Minibinder variants against a bacterial DUF1573 domain-containing protein

Target, DUF1573 domain-containing protein: MARGKVTHRYPIRNAGTEPISIRKIYTSCMCTTAALVKGGKTSEAYGMPGHTPIPTINVPMNPKEEAFIEVIFDPAAHGPAGVGPIERVVTIENSAGPPLELAFAALVSP

Starting minibinder, the first reference: QSLRELLAEAERLAESGDASREELEDIFRRIADAARPIVDLNDPSGFSAGYESHDDVRVFWMRKRPRRRQRRFFRALARQ

The predicted pose of the binder on its target:
């Protein structure tokens, strides 16, 4: 195995006219964590409910504000059982409406 | 080529069974290039995509949970 973990930053933005509160961030699998990157600061990494605590964070995103959701995927987390195609979801509960779902699919080689 | 047209082409390629791994990866790169780079929290219709290739893993970053047709695409790619 060459590289262990894969990192991606989803740029996010409040393009509306009202403040939005980011309430919770969590993932569908222990192999995947997500953090909020805003104002040059990176939050703690949030994981799978039931595996790690998922606090209510209530972080404001005012109109025109930008941030990132930094997702870290560990393709080795399940060992050989983690080889092959997978799908994972990062969920961001927020005040703008239904939860935002940021998904990825990966093809893990032996 | 529009994002909608690229998504439709990707579905046809995956369903045909004739597309090579290279063709499937190429169409997804074009989808990622056509997609908006930023996710608007207040726009539920928005689409974002990215593609990364590493030695042992290929990753397809998306805004939305994959629909049934999109999952068929990823499974077709895995079979190659």
């Amino acid at each position: 195995m060459a590289r262990g973990k894969v990192t991606h930053r989803y740029p996010i933005r409040n393009a509306g006219t009202e403040p939005i509160s980011i309430r919770k961030i969590y993932t569908s699998c222990m192999c995947t964590t997500a953090a909020l990157v805003k104002g040059g600061k990176t939050s703690e990494a949030y994981g799978m409910p039931g595996h790690t605590p998922i606090p209510t964070i209530n972080v404001p995103m005012n109109p025109k504000e930008e941030a990132f959701i930094e997702v870290i995927f560990d393709p080795a987390a399940h060992g050989p059982a983690g080889v092959g195609p997978i799908e994972r979801v990062v969920t961001i509960e927020n005040s703008a409406g239904p939860p935002l779902e940021l998904a990825f699919a990966a093809l893990v080689s032996p | 080529q529009s994002l909608r047209e690229l998504l439709a082409e990707a579905e046809r390629l995956a369903e045909s069974g004739d597309a090579s791994r290279e063709e499937l990866e190429d169409i997804f790169r074009r989808i990622a290039d056509a997609a908006r780079p930023i996710v608007d929290l207040n726009d539920p219709s928005g689409f974002s995509a990215g593609y990364e290739s590493h030695d042992d893993v290929r990753v397809f970053w998306m805004r939305k949970r994959p629909r049934r047709r999109q999952r068929r695409f990823f499974r077709a790619l895995a079979r190659q």

All structures and outcomes below are computed: each reported change in binding is a prediction, not a measurement.

1. The first variant combined phenylalanine 60 to proline, in binder strand 2, with arginine 65 to asparagine, in helix 3. It ranked far lower than the reference, which was kept. Phe60 had paired backbone to backbone with target Ala105, and Arg65 had formed a salt bridge with target Glu101. The variant's model was too uncertain to show what replaced these contacts. Proline lacks the backbone N–H that strand pairing commonly uses, a likely problem here.

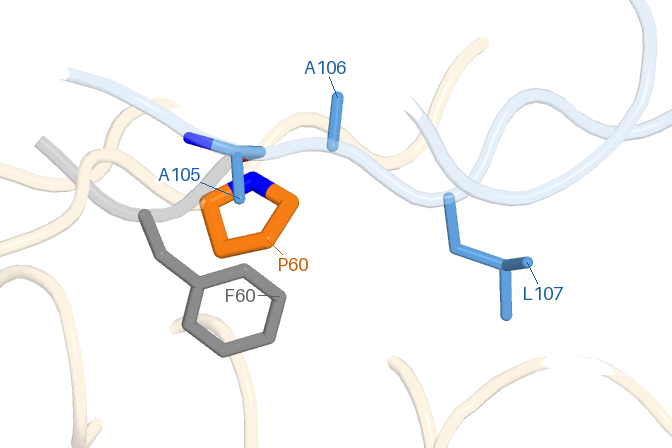
Phenylalanine 60 to proline, near target Ala105, Ala106 and Leu107; the old side chain is gray, the new one orange and the target's residues blue. In every panel, a dashed line is a polar contact in that particular model; the discussion ignores those that don't recur across predictions.

2. The next variant carried arginine 36 to alanine and proline 37 to glycine, both in a loop, plus phenylalanine 73 to leucine in helix 3. The modelled interface improved, and all three substitutions entered the reference. None of these positions held a firm target contact before or after. Elsewhere, binder Phe74 gained packing on target Ala106 and Leu107, but the contacts do not show which substitution mattered.

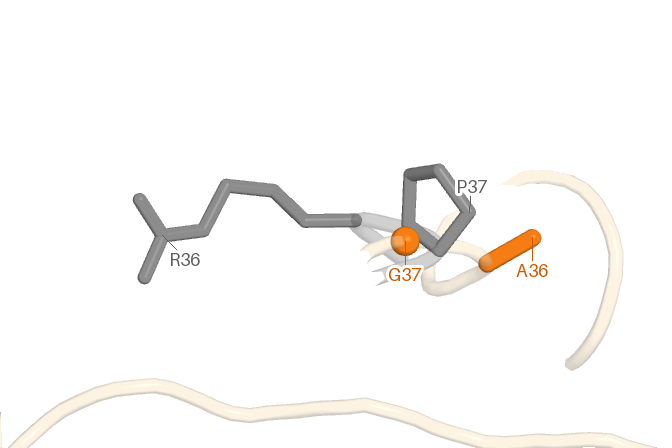
Proline 37 to glycine and arginine 36 to alanine, with no target residue close enough to be drawn.

3. Valine 39 to glutamate and aspartate 56 to arginine, both in loops, were tried together. The pair was predicted to be damaging and was not kept. Glu39 preserved the backbone pairing with target Pro11 and Arg13 but lost packing on Leu100. Arg56 kept its contacts and added a hydrogen bond to the backbone of target Pro110. A charged side chain probably fits poorly beside Ile12, Leu100 and Leu102.

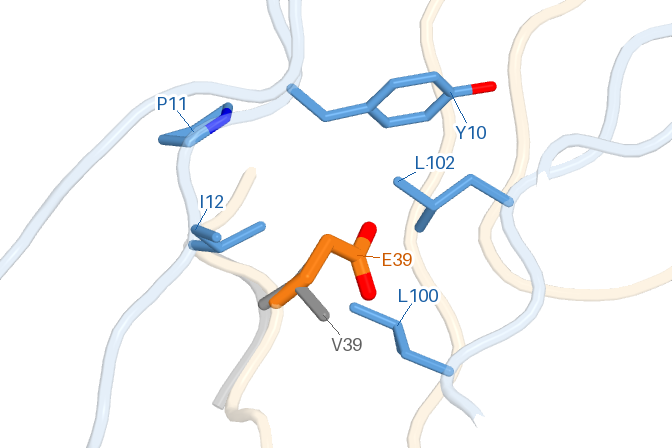
Valine 39 to glutamate, with target Tyr10, Pro11, Ile12, Leu100 and Leu102.

4. This variant joined isoleucine 38 to arginine (loop), glutamate 52 to lysine (strand 1) and arginine 71 to glutamine (helix 3). It ranked lower, leaving the reference unchanged. Ile38 had packed on target Pro11, Ile12, Arg13 and Glu66, while Arg71 had formed a salt bridge with Glu87; Glu52 had made only marginal contact. The new arrangement could not be modelled reliably. Uncharged glutamine cannot replace that salt bridge, which may be part of the cost.

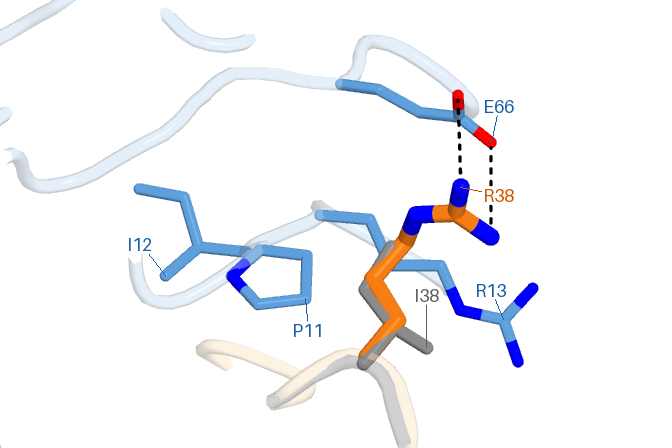
Isoleucine 38 to arginine, with target Pro11, Ile12, Arg13 and Glu66.

5. Arginine 71 to tyrosine came with leucine 77 to valine, both in helix 3. A loss was predicted, and neither was carried forward. Tyr71 still packed on target Glu87 and also reached Ala105, but the salt bridge was gone, a plausible reason for the loss. Position 77 had little contact to lose. In the loop, binder Asp40 exchanged its salt bridge with target Arg13 for a hydrogen bond to the backbone of Ala15, and Asn42 lost its contacts with Ala15.

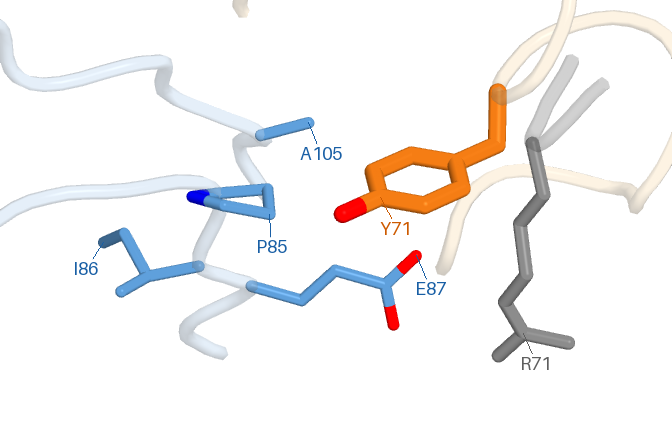
Arginine 71 to tyrosine, with target Pro85, Ile86, Glu87 and Ala105.

6. Isoleucine 38 to valine, methionine 62 to phenylalanine and leucine 77 to arginine were combined. The modelled interface deteriorated, so the reference stood. Val38 no longer packed on target Glu66, consistent with its smaller side chain. Phe62, in strand 2, kept its backbone hydrogen bonds with Tyr10 and Ala103 but lost packing on Ala105. Arg77 found no steady contact. The Asp40 salt bridge with Arg13 also disappeared, so the cause remains shared.

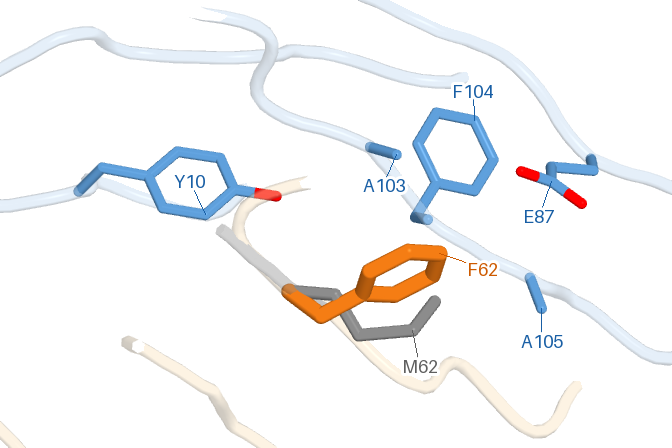
Methionine 62 to phenylalanine, with target Tyr10, Glu87, Ala103, Phe104 and Ala105.

7. Here aspartate 56 became glutamate and arginine 65 became tyrosine. The variant ranked about level with the reference and was not adopted. Glu56 gained a salt bridge with target Arg3 and packing on Ser109, while losing packing on Met1 and Ala2. Tyr65 lost both its packing on Val89 and the salt bridge with Glu101. One charge pair may have offset the other, though neither substitution was tested alone.

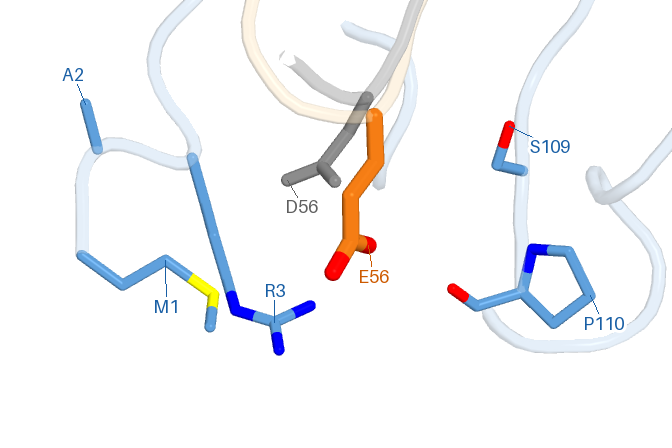
Aspartate 56 to glutamate, with target Met1, Ala2, Arg3, Ser109 and Pro110.

8. Valine 39 to glutamine was paired with tryptophan 61 to methionine, in strand 2. The combination was computed to be unfavorable and was dropped. In the reference, Val39 packed on target Ile12, Leu100 and Leu102, and Trp61 covered Val6, His8, Tyr10, Val71 and Phe104. No trustworthy replacement contacts emerged. Methionine is smaller than tryptophan and lacks its aromatic rings, so it probably fills this broad patch less well.

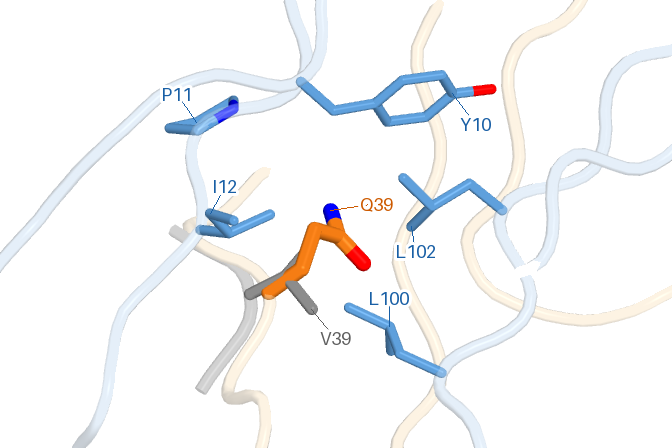
Valine 39 to glutamine, with target Tyr10, Pro11, Ile12, Leu100 and Leu102.

9. The loop substitution aspartate 40 to asparagine accompanied phenylalanine 74 to valine in helix 3. This variant ranked lower, and the reference was retained. Asp40 had formed a salt bridge with target Arg13, and Phe74 had packed on Ala105, Ala106 and Leu107. The predicted complex was too unsettled to compare contacts. Valine offers much less apolar surface than phenylalanine, a reasonable partial explanation.

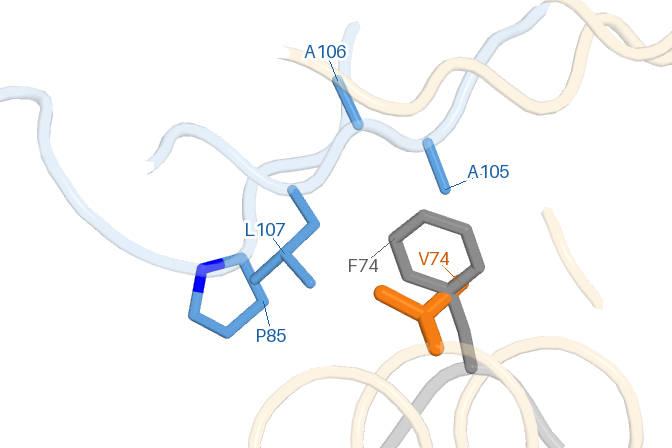
Phenylalanine 74 to valine, with target Pro85, Ala105, Ala106 and Leu107.

10. Three substitutions were made: isoleucine 38 to aspartate, tryptophan 61 to tyrosine and phenylalanine 74 to tyrosine. Together they were predicted to be damaging and went no further. Asp38 formed a salt bridge with target Arg13 but lost Ile12 and sat near the like charge of Glu66. Tyr61 lost Val6 and Val71; Tyr74 retained only Ala105. Smaller or more polar side chains probably suited these apolar contacts less well.

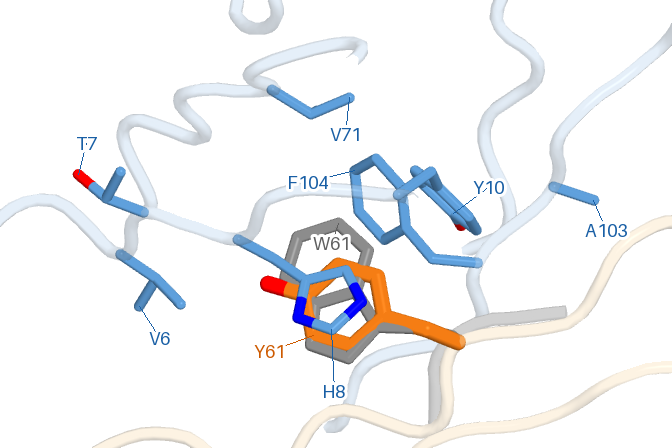
Tryptophan 61 to tyrosine, with target Val6, Thr7, His8, Tyr10, Val71, Ala103 and Phe104.

11. Arginine 58 to asparagine, in strand 2, was joined by proline 66 to glutamine, in helix 3. A gain was predicted, and both became part of the reference. Asn58 kept its backbone pairing with target Leu107 but lost side-chain packing there, and Gln66 lost Pro66's packing on Glu87. Nearby, however, binder Lys64 gained packing on Val89 and a salt bridge with Glu101. That attraction between opposite charges may explain the gain, without crediting either substitution alone.

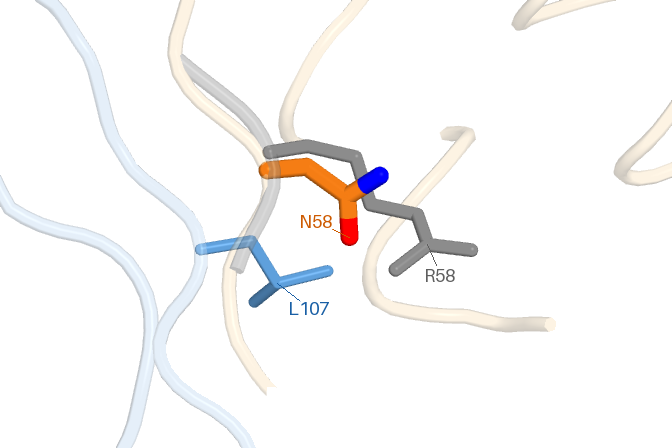
Arginine 58 to asparagine, beside target Leu107.

12. The neighboring strand 2 substitutions phenylalanine 60 to tryptophan and tryptophan 61 to glutamate were tested together. They ranked far below the reference, which was kept. Phe60 had paired through its backbone with target Ala105, and Trp61 had packed on His8, Tyr10, Val71 and Phe104. The resulting pose was not dependable. Glutamate's negative charge is likely a poor substitute for a large aromatic surface here.

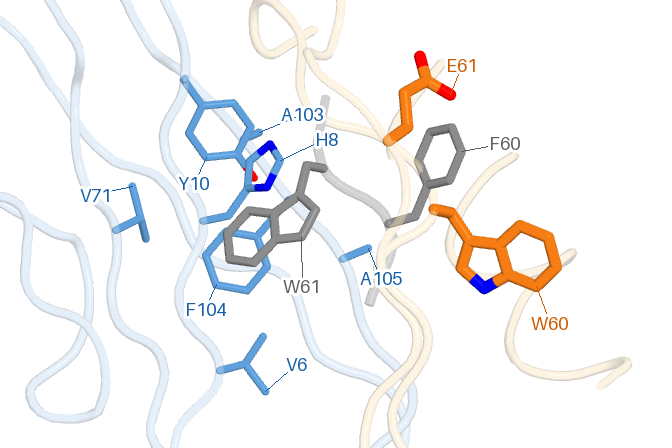
Tryptophan 61 to glutamate and phenylalanine 60 to tryptophan, with target Val6, His8, Tyr10, Val71, Ala103, Phe104 and Ala105.

13. Aspartate 56 to glycine and asparagine 58 to isoleucine formed the next variant. It was computed to be unfavorable, so neither was retained. Both positions kept their backbone pairing, with target Ser109 and Leu107 respectively. Gly56 lost packing on Met1 and Ala2, as expected for a residue without a side chain. Farther along, binder Lys64 lost its backbone pairing with Glu101 and packing on Val89.

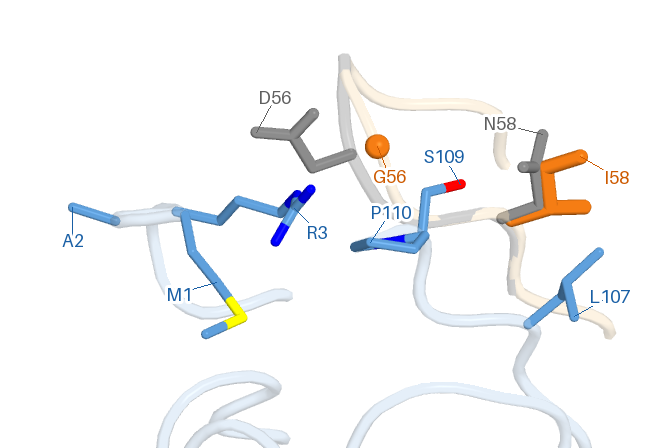
Aspartate 56 to glycine and asparagine 58 to isoleucine, with target Met1, Ala2, Arg3, Leu107, Ser109 and Pro110.

14. Methionine 62 to phenylalanine was combined with lysine 64 to serine. The result was a predicted loss, and the reference did not change. Phe62 reproduced every listed contact of Met62 with target Tyr10, Ala103, Phe104 and Ala105. Ser64, by contrast, lost packing on Val89 and Glu101, the backbone pairing and the salt bridge. Short, uncharged serine cannot supply lysine's charge, which probably contributed.

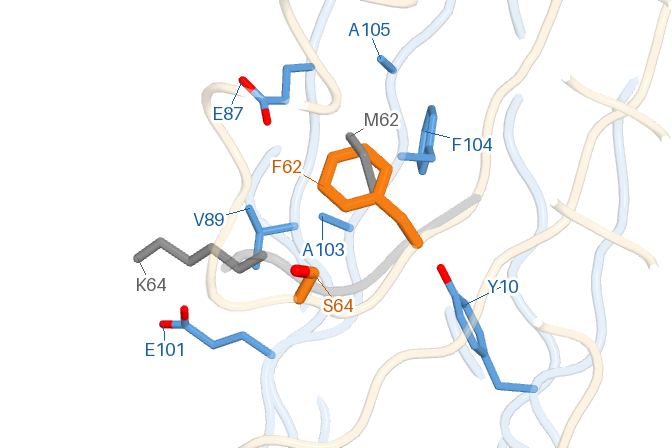
Methionine 62 to phenylalanine and lysine 64 to serine, with target Tyr10, Glu87, Val89, Glu101, Ala103, Phe104 and Ala105.

15. Isoleucine 38 to phenylalanine and serine 48 to glutamate were introduced in two loops. The modelled interface deteriorated, and both were set aside. Phe38 still packed on target Pro11, Ile12, Arg13 and Glu66, while Glu48 gained packing on Tyr10. Those local contacts do not explain the loss. Binder Met62 lost packing on Phe104 and Ala105, which may be a clue but does not isolate a cause.

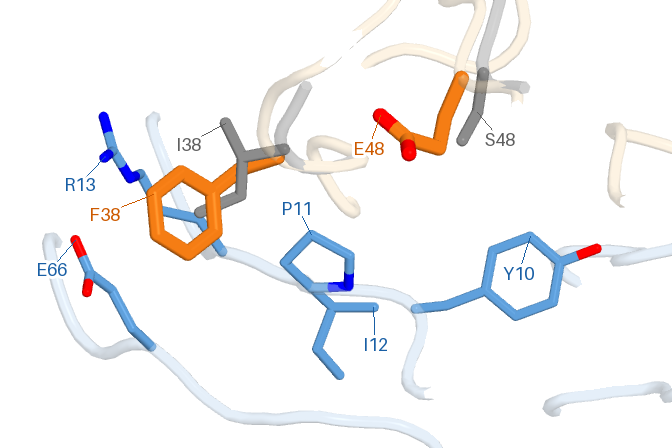
Isoleucine 38 to phenylalanine and serine 48 to glutamate, with target Tyr10, Pro11, Ile12, Arg13 and Glu66.

16. Valine 59 to isoleucine and phenylalanine 60 to leucine, in strand 2, accompanied arginine 71 to asparagine. This variant ranked lower and was not adopted. Ile59 kept Val59's packing on target Val6, Phe104 and Ala106, and Leu60 kept the backbone pairing with Ala105. Asn71 replaced the salt bridge to Glu87 with a hydrogen bond. Losing arginine's charge may have mattered, but the three effects cannot be separated.

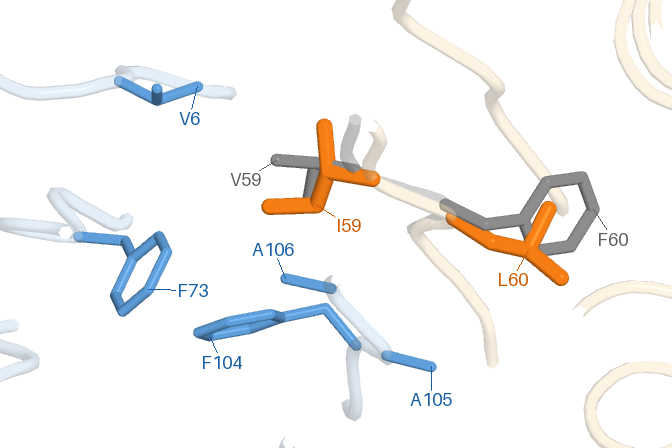
Valine 59 to isoleucine and phenylalanine 60 to leucine, with target Val6, Phe73, Phe104, Ala105 and Ala106.

17. Leucine 41 to glutamine, in a loop, was paired with tryptophan 61 to methionine. A large loss was predicted, and the reference stayed in place. Leu41 had packed on target Arg13, Ile20, Ile22 and Met61; Trp61 had covered His8, Tyr10, Val71 and Phe104. The new contacts could not be assigned with confidence. Polar glutamine is probably a weak match for Leu41's largely apolar surroundings.

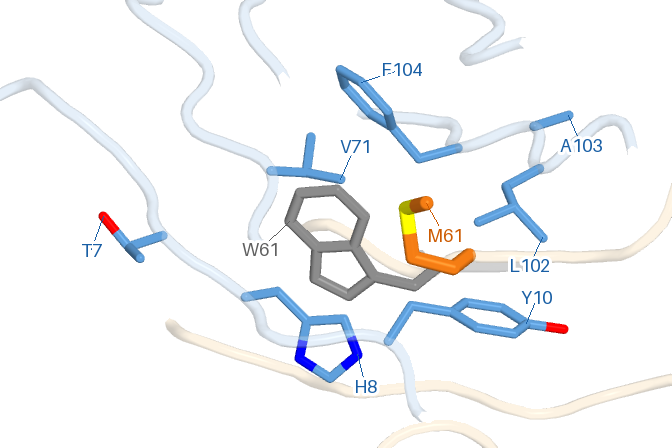
Tryptophan 61 to methionine, with target Thr7, His8, Tyr10, Val71, Leu102, Ala103 and Phe104.

18. Asparagine 58 to arginine restored the starting residue, alongside arginine 67 to leucine and glutamine 70 to phenylalanine in helix 3. The variant ranked far higher, and all three substitutions were carried forward. Arg58 regained packing on target Leu107. Leu67 gave up a salt bridge with Glu87 but packed on both Glu87 and Ala103; Phe70 made no steady contact. Apolar leucine may suit Ala103 better, although the large gain belongs to the combination.

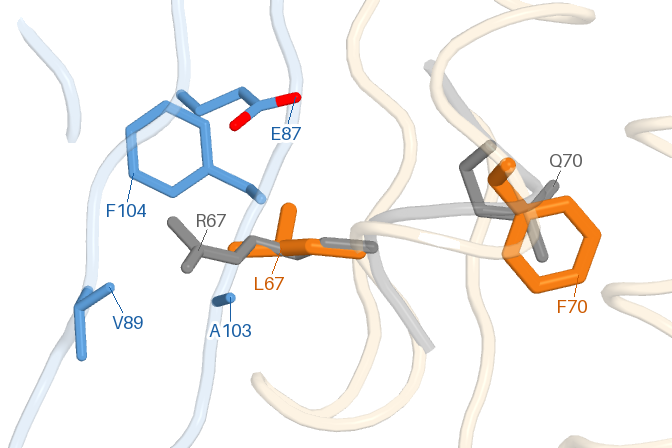
Arginine 67 to leucine and glutamine 70 to phenylalanine, with target Glu87, Val89, Ala103 and Phe104.

19. Last came arginine 63 to isoleucine, in strand 2, with phenylalanine 74 to leucine, in helix 3. The pair was predicted to be strongly damaging, and the reference remained. Position 63 made only marginal contacts either way. Leu74 kept packing on target Ala105 but lost Ala106 and Leu107, in line with its smaller, non-aromatic side chain. Binder Met62 also lost packing on Phe104 and Ala105.

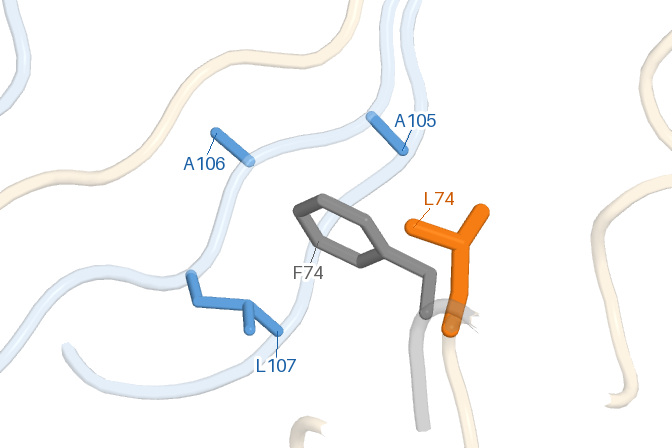
Phenylalanine 74 to leucine, with target Ala105, Ala106 and Leu107.

The best design overall was the variant from paragraph 18, ranked far above the start. It differs by arginine 36 to alanine, proline 37 to glycine, proline 66 to glutamine, arginine 67 to leucine, glutamine 70 to phenylalanine and phenylalanine 73 to leucine.

Final minibinder: QSLRELLAEAERLAESGDASREELEDIFRRIADAAAGIVDLNDPSGFSAGYESHDDVRVFWMRKRQLRRFRRLFRALARQ

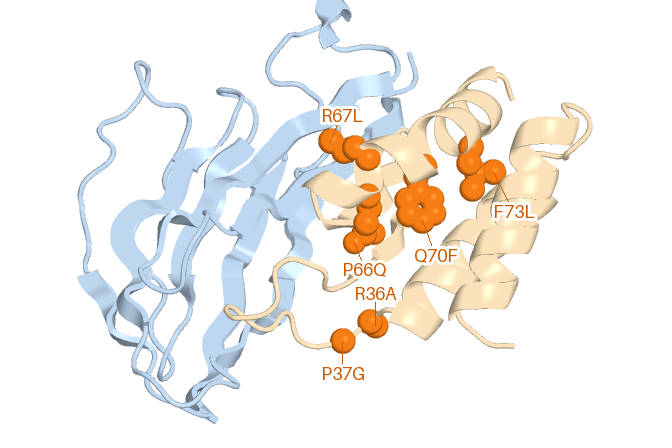
The whole final complex, with the target pale blue, the binder pale orange and the side chains that differ from the start shown as orange spheres.

What this target wants from a binder

The predictions favor a binder strand paired with the target's edge from Glu101 to Ser109, through binder positions 56, 58, 60, 62 and 64. Proline at position 60 is best avoided. Beside that strand, a large aromatic at position 61 is favored: tyrosine, methionine and glutamate all appeared in lower-ranked variants. Phenylalanine at 74 likewise outranked combinations carrying valine, leucine or tyrosine.

In the loop, the predictions favor apolar Ile38, Val39 and Leu41 against the target's Pro11 to Arg13 region and nearby apolar residues. Polar or charged replacements there accompanied losses, but so did valine and phenylalanine at 38, so apolar character alone is not enough.

Charge seems most useful near the target's acids: Lys64 with Glu101, and Arg71 with Glu87. Leucine at 67 is favored only as part of a successful combination. Since every variant combined substitutions, these are preferences to test, not proven single-residue effects.